Interviewer: The target is a DUF892 family protein from Nitrobacteraceae: MTAMAHSVAGDEILKNTFANNVFENFEIAAYKSLLARCGAAGMPEAKAPLEASLKEEQRMAAWIDSKVEKVTMEFLSHRRQAA

The starting binder is: SDDDEAALAAALEMVRRRLKRLEILIKYWKKIFLDNDDVNSEVAEKVYNQYIFHYKVLKPIGIKIYEKLLQ

Predicted starting complex, target first:
């Protein structure tokens, strides 16, 4: 039960890691759109903080991409132990 | 002006929707991070911290937009 529960939780993390990586372009576009809206609304003070969020989204996308193999191998290792 | 108010209202609505999404994601990934202690926990902690960072950036911007709408 515990091993099966951990296997299910590990699979969920793996699936959500992939889903998060897939939606990176949508998140980047959302921040770019918000930057434009704040500019049109006369809020130049929002530019630097929103650009920081955009940069962090891009950095996180690269980090997740570098971790996909490791997350997958850890999941497969747990399945062998549970079998 | 009315055009400025419409632009501020649209920006505020976009920020509010994103903050609500971030609150859900923060709660979800916090639970995953705290319930695990392996490499999956490392990934979950990083994702959780990313969402916290974005929330901390967006929340003050939402407050500022709301304050401008009250003027």
């Amino acid at each position: 039960m515990t091993a099966m529960a951990h296997s299910v939780a590990g699979d969920e993390i793996l699936k959500n890691t992939f889903a998060n990586n897939v939606f990176e372009n949508f998140e980047i576009a959302a921040y770019k759109s918000l930057l434009a809206r704040c500019g049109a609304a006369g809020m130049p003070e929002a530019k630097a903080p929103l650009e920081a969020s955009l940069k962090e989204e891009q950095r996180m996308a690269a980090w997740i991409d570098s971790k996909v193999e490791k997350v997958t191998m850890e999941f497969l290792s747990h399945r062998r132990q549970a079998a | 002006s009315d055009d400025d108010e419409a632009a501020l209202a649209a920006a505020l609505e976009m920020v509010r929707r994103r903050l609500k999404r971030l609150e859900i994601l923060i709660k979800y990934w916090k639970k995953i991070f705290l319930d695990n202690d392996d490499v999956n926990s490392e990934v979950a902690e990083k994702v959780y911290n990313q969402y916290i960072f974005h929330y901390k950036v967006l929340k003050p911007i939402g407050i500022k937009i709301y304050e401008k709408l009250l003027q």

Designer: Every structure and binding effect discussed here is computed, not measured.

Interviewer: In the first round, could the replacement D4Q cost the binder some of its grip?

Designer: No, the predicted grip tightens, and this variant becomes the current lead. Binder D4, early in helix 1, has no lasting contact. Glutamine rests against target A41 and hydrogen-bonds to its backbone, probably because it is longer and can donate a hydrogen bond.

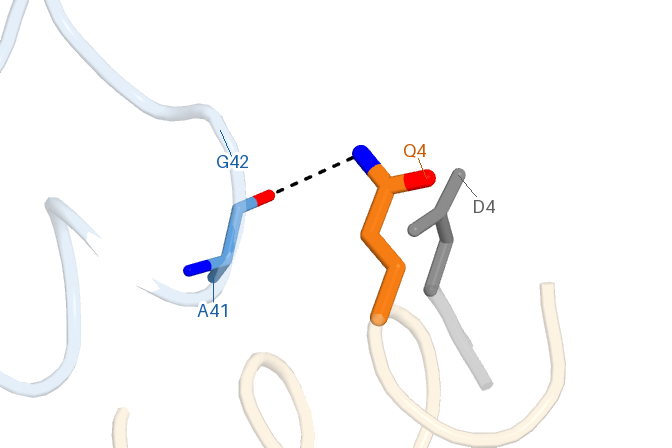
D4Q beside target A41 and G42, with the old side chain gray, the new one orange and target residues blue. Dashes in these pictures mark polar contacts in a single prediction; the text counts only contacts that most of the models share.

Interviewer: Which binds more tightly, the R18S variant or the current lead?

Designer: The lead does, by prediction, so R18 stays. This helix 1 arginine forms a salt bridge with target E27 and leans on target Y31. Serine, short and uncharged, only grazes E27, which plausibly explains the loss.

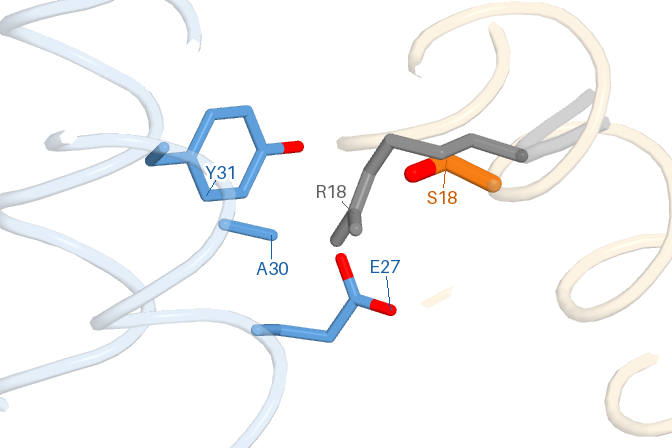
R18S with target E27, A30 and Y31.

Interviewer: How does Y51A+V57T compare with the lead in affinity?

Designer: It is predicted to match closely and is not kept. On helix 2, alanine gives up the tyrosine's hydrogen bond to target N20, while threonine meets target P49 as the similarly sized valine does. That hydrogen bond seems dispensable here.

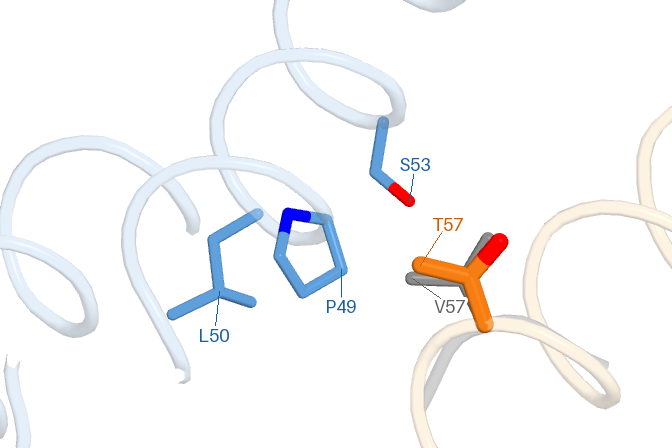
V57T with target P49, L50 and S53.

Interviewer: After K46R+I61V, how well does the binder bind?

Designer: Better than before in the model, and both helix 2 replacements carry forward. Arginine lies against target M60 and W63, as lysine does. The smaller valine touches target P49 instead of A46 and L50. These contacts don't clearly explain the gain, and neither replacement can be credited alone.

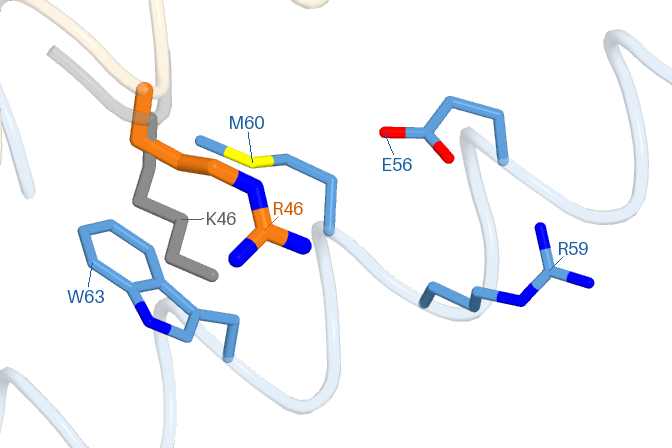
K46R with target E56, R59, M60 and W63.

Interviewer: Could Q4N+Y28L+K64L loosen the grip?

Designer: Yes, the predicted grip loosens greatly, so the lead stands. In the lead, binder Y28 hydrogen-bonds to target N16, which a leucine side chain cannot do. Binder Q4 brushes target A41 and G42, and binder K64 brushes target M43. The variant cannot be placed reliably, leaving the cause uncertain.

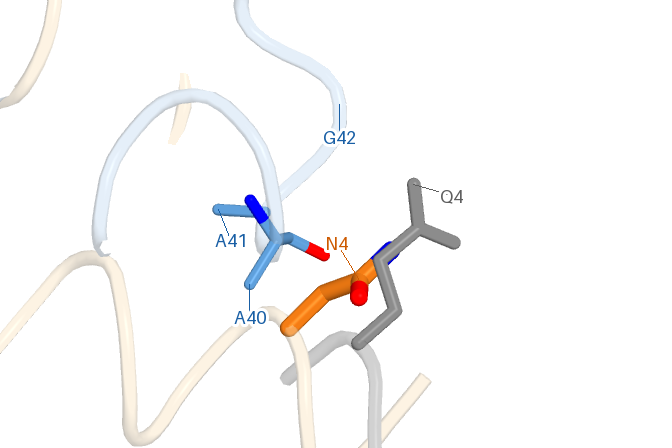
Q4N with target A40, A41 and G42.

Interviewer: Compare Y28F+R46Y+F53E with the lead: which holds more tightly?

Designer: The lead is expected to, and it stays. Phenylalanine at 28 touches target N16 but lacks the hydroxyl for the hydrogen bond. Tyrosine at 46 still meets target M60 and W63. Glutamate at 53 loses contact with target A52 and E56, perhaps repelled by the latter. Any of these could contribute.

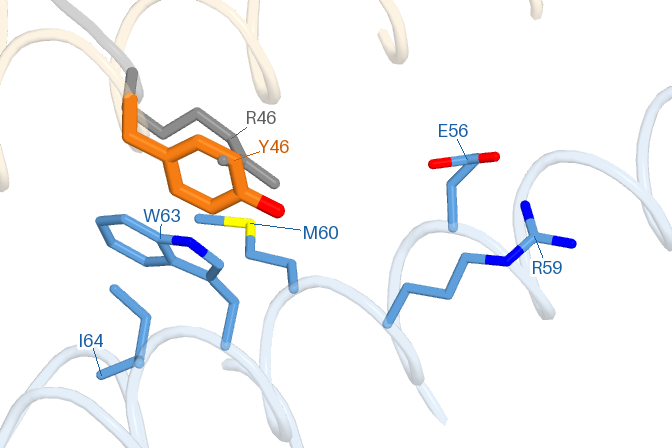
R46Y with target E56, R59, M60 and W63.

Interviewer: I would like to know how K68R compares in affinity.

Designer: Its computed affinity is about the same, so lysine remains. Near the end of helix 2, K68 hydrogen-bonds to the backbone of target G42 and lies along target M43. Arginine bonds to the backbone of target A41 instead, apparently an even trade.

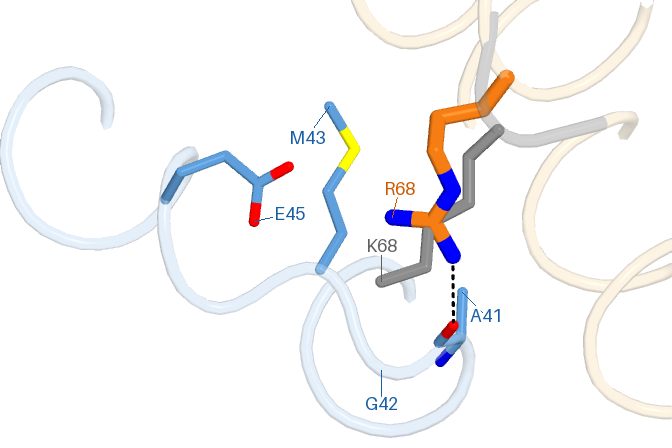
K68R with target A41, G42, M43 and E45.

Interviewer: How well does it bind after R46I?

Designer: Less well, the prediction says, so R46 stays. Isoleucine keeps the contacts with target M60 and W63, but binder E42 loses its salt bridge to target K67. A long, flexible, positive side chain may suit this spot near target E56 better than a purely hydrophobic one.

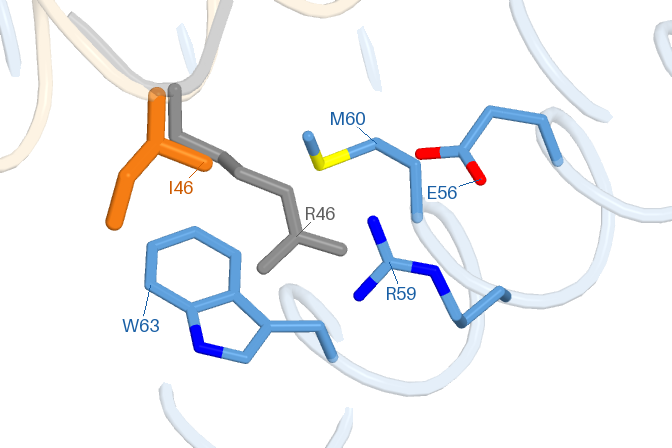
R46I with target E56, R59, M60 and W63.

Interviewer: Might A10S+Q50H cost some grip?

Designer: No, the modelled grip tightens, and both join the lead. On helix 1, serine turns a simple contact with target R37 into a hydrogen bond. On helix 2, histidine keeps glutamine's contact with target M60, adds target E56 and E57, and hydrogen-bonds to E56. Each finds a charged partner, so either may help.

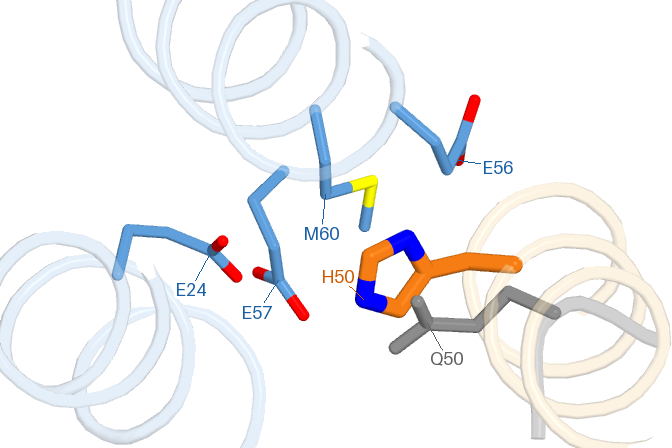
Q50H with target E24, E56, E57 and M60.

Interviewer: Between R21Y and the current lead, which binds more tightly?

Designer: Neither; they are predicted to be equivalent, and R21 stays. This helix 1 arginine only skims target E27, and tyrosine finds no stable partner, so there seems little to lose.

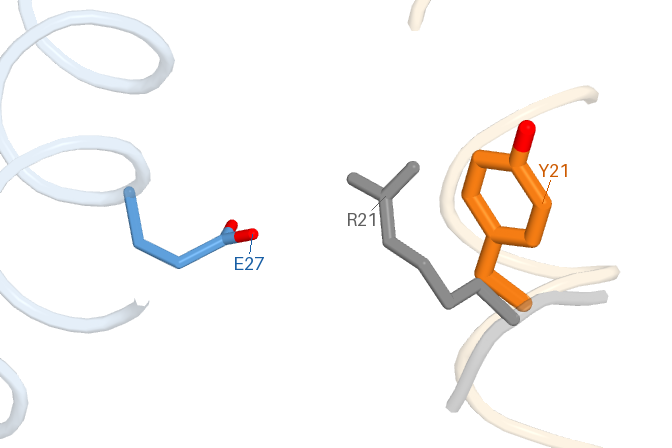
R21Y with target E27.

Interviewer: Where does I32L stand in affinity?

Designer: Level with the lead in the calculation, and it is not adopted. Binder I32 sits against target I13, while leucine lightly touches target E12, I13 and N16. This end of helix 1 appears to tolerate either shape.

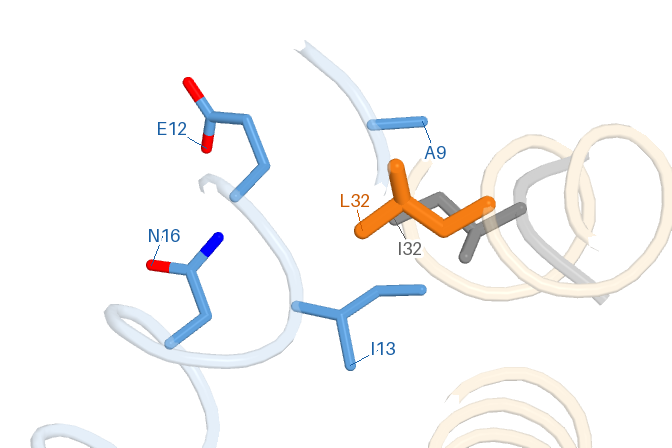
I32L with target A9, E12, I13 and N16.

Interviewer: After H54Q, how well does it bind?

Designer: Predicted binding improves, and Q54 is kept. In mid-helix 2, histidine hydrogen-bonds to target Y31, S53 and E57. Glutamine fills the same site, dropping the bond to Y31 but adding one to the backbone of S53. Its flexible amide may fit these polar groups better than a rigid ring.

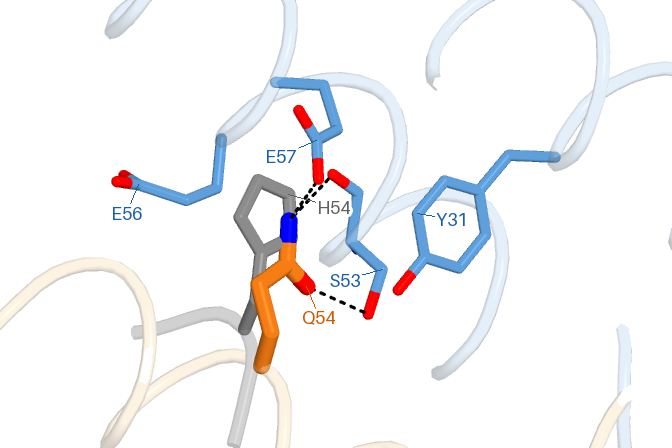
H54Q with target Y31, S53, E56 and E57.

Interviewer: On this new lead, could K68R weaken the grip?

Designer: No, the computed grip stays as before, and lysine again remains. Arginine keeps the hydrogen bond to the backbone of target G42, though not the contact with target M43. Either donor seems adequate for this target loop.

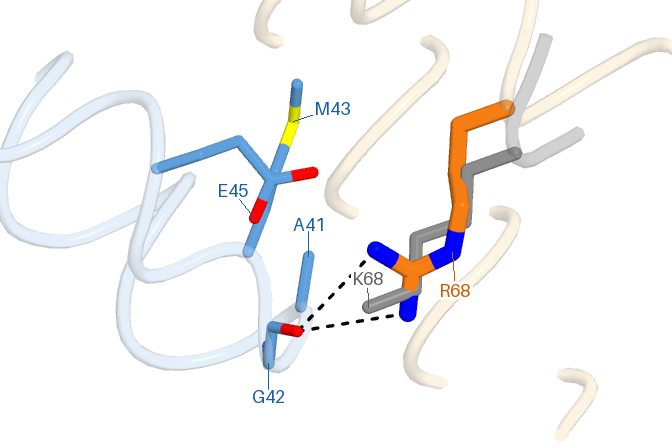
K68R with target A41, G42, M43 and E45.

Interviewer: Which is the tighter binder, M14L+F53K or the lead?

Designer: The lead, by prediction, so neither is kept. Leucine at 14 retains target L34 and R37 but exchanges A30 for S33. Lysine at 53 turns a ring contact with target E56 into a salt bridge, while binder R46 loses its own bridge to E56. The positive residues may compete, though the leucine could also be responsible.

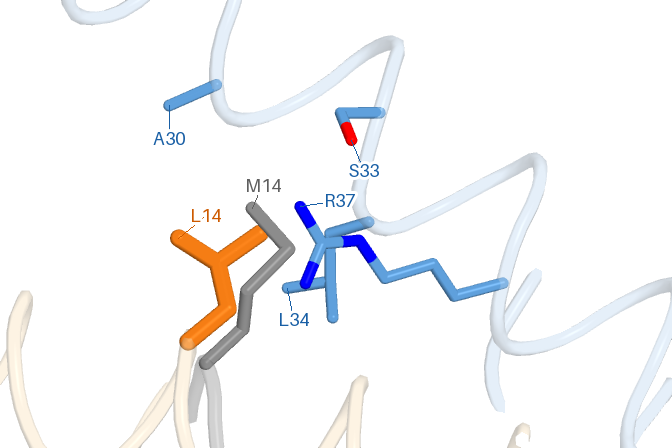
M14L with target A30, S33, L34 and R37.

Interviewer: How does the affinity of V47E+L58I compare?

Designer: It is modelled as a close match, and the lead is unchanged. On helix 2, glutamate keeps valine's contact with target M60 and adds a hydrogen bond to target N20. Isoleucine settles against target Y31, which leucine only grazes. The added contacts bring no evident benefit.

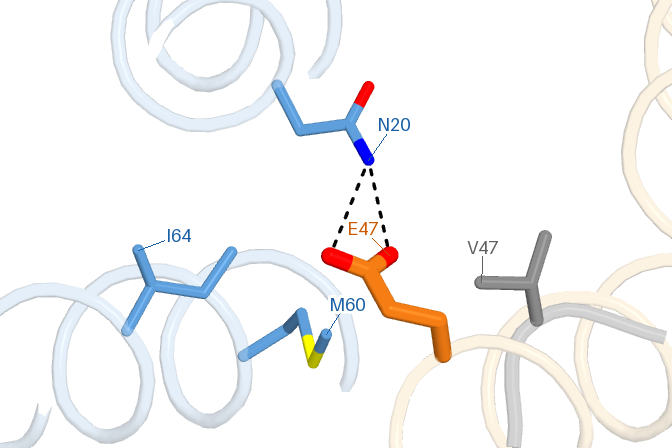
V47E with target N20, M60 and I64.

Interviewer: How well does it bind with W29E+V43K+V47L?

Designer: It is expected to bind better, and all three carry forward. Binder position 29 has no lasting contact either way. Lysine at 43 stays against target W63 and reaches target N20 with a hydrogen bond, while leucine at 47 keeps target M60. Binder R21, L25 and Y51 also gain contact with target F23. The longer side chains may improve the fit, but no replacement is isolated.

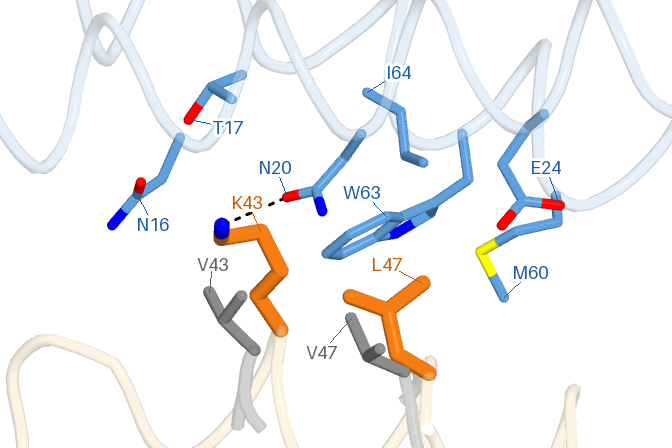
V43K+V47L with target N20, M60, W63 and their neighbors.

Interviewer: Could R18S+H50Q cost the binder grip?

Designer: Yes, the predicted loss is large, and the lead stands. In the lead, binder R18 pairs with target E27, and binder H50 now hydrogen-bonds to target E24, E56 and E57. The variant has no trustworthy bound arrangement, so a weakened hold on this acidic surface is only an inference.

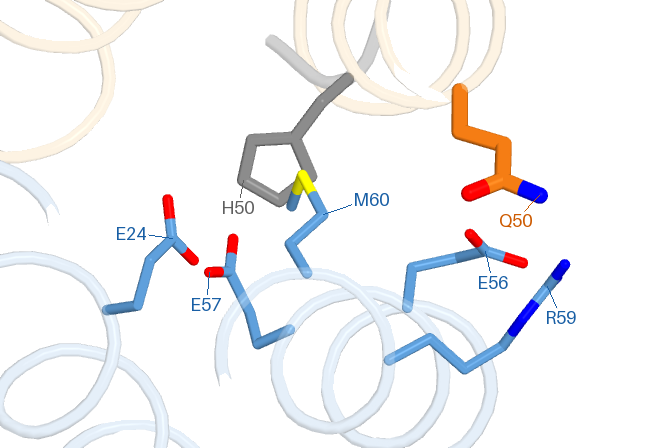
H50Q with target E24, E56, E57 and M60.

Interviewer: Set H50I against the lead: which binds more tightly?

Designer: The lead, by a wide predicted margin, so H50 stays. Isoleucine still touches target E56 and M60, but its side chain cannot hydrogen-bond to the glutamates. New contacts from binder R18 to target Y31 and E57 do not compensate. This suggests the site needs a polar partner.

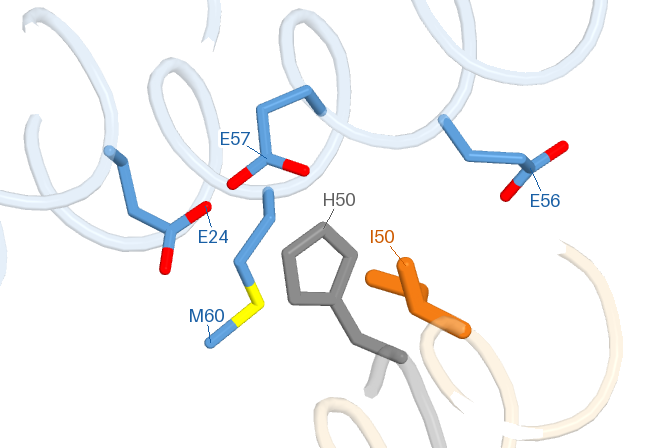
H50I with target E24, E56, E57 and M60.

Interviewer: How does L8Y+Y51F+L58D compare in affinity?

Designer: It falls far short in the prediction and is dropped. In the lead, binder L8 touches target A41, binder Y51 meets target F23 and hydrogen-bonds to target E24, and binder L58 lies near target Y31, L34 and L50. Aspartate among those hydrophobic residues could be costly, as could extra bulk at 8 or the lost hydroxyl at 51. Without a reliable placement, contacts cannot settle it.

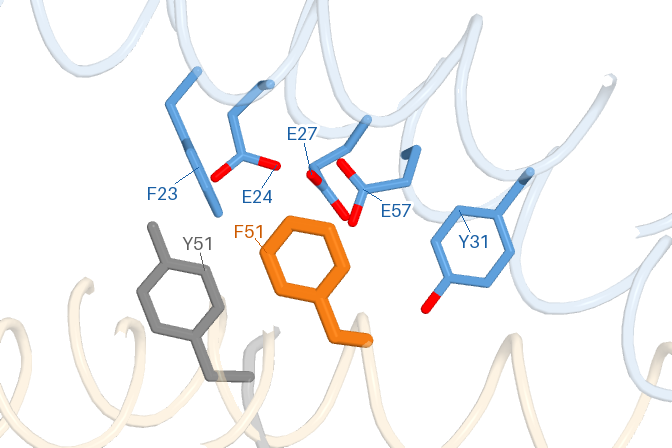
Y51F, overlaid on the earlier design's pose, with target F23, E24, E27, Y31 and E57.

Interviewer: Which design is best overall?

Designer: The one carrying D4Q+A10S+W29E+V43K+K46R+V47L+Q50H+H54Q+I61V. It is predicted to bind far better than the start, with a confidently modelled interface: SDDQEAALASALEMVRRRLKRLEILIKYEKKIFLDNDDVNSEKAERLYNHYIFQYKVLKPVGIKIYEKLLQ

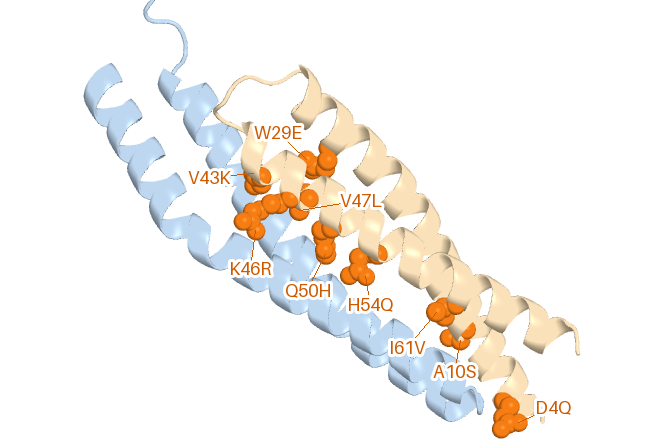
The final complex, with the target pale blue, the binder pale orange and side chains that differ from the start as orange spheres.

Interviewer: What does this target want from a binder?

Designer: The predictions favor polar and positive partners for its acidic center: histidine at binder position 50 for target E24, E56 and E57, glutamine at 54 for target S53 and E57, and arginine at 18 for target E27.

Around that center they favor hydrophobic contact, with binder M14 and V15 on target L34, binder L47 on target M60, and binder V57 and V61 on target P49. Long positive side chains at binder 43 and 46 lie against target W63. Toward the edge, glutamine suits binder position 4, and hydrogen-bonding side chains at 10 and 68 meet target R37 and G42. Several of these choices are supported only in combination.

They disfavor shortening binder R18 to serine or putting isoleucine at 46 or 50. Charged residues at binder 53 or 58, and loss of the tyrosine at 28, also merit caution, though each appears only alongside other replacements.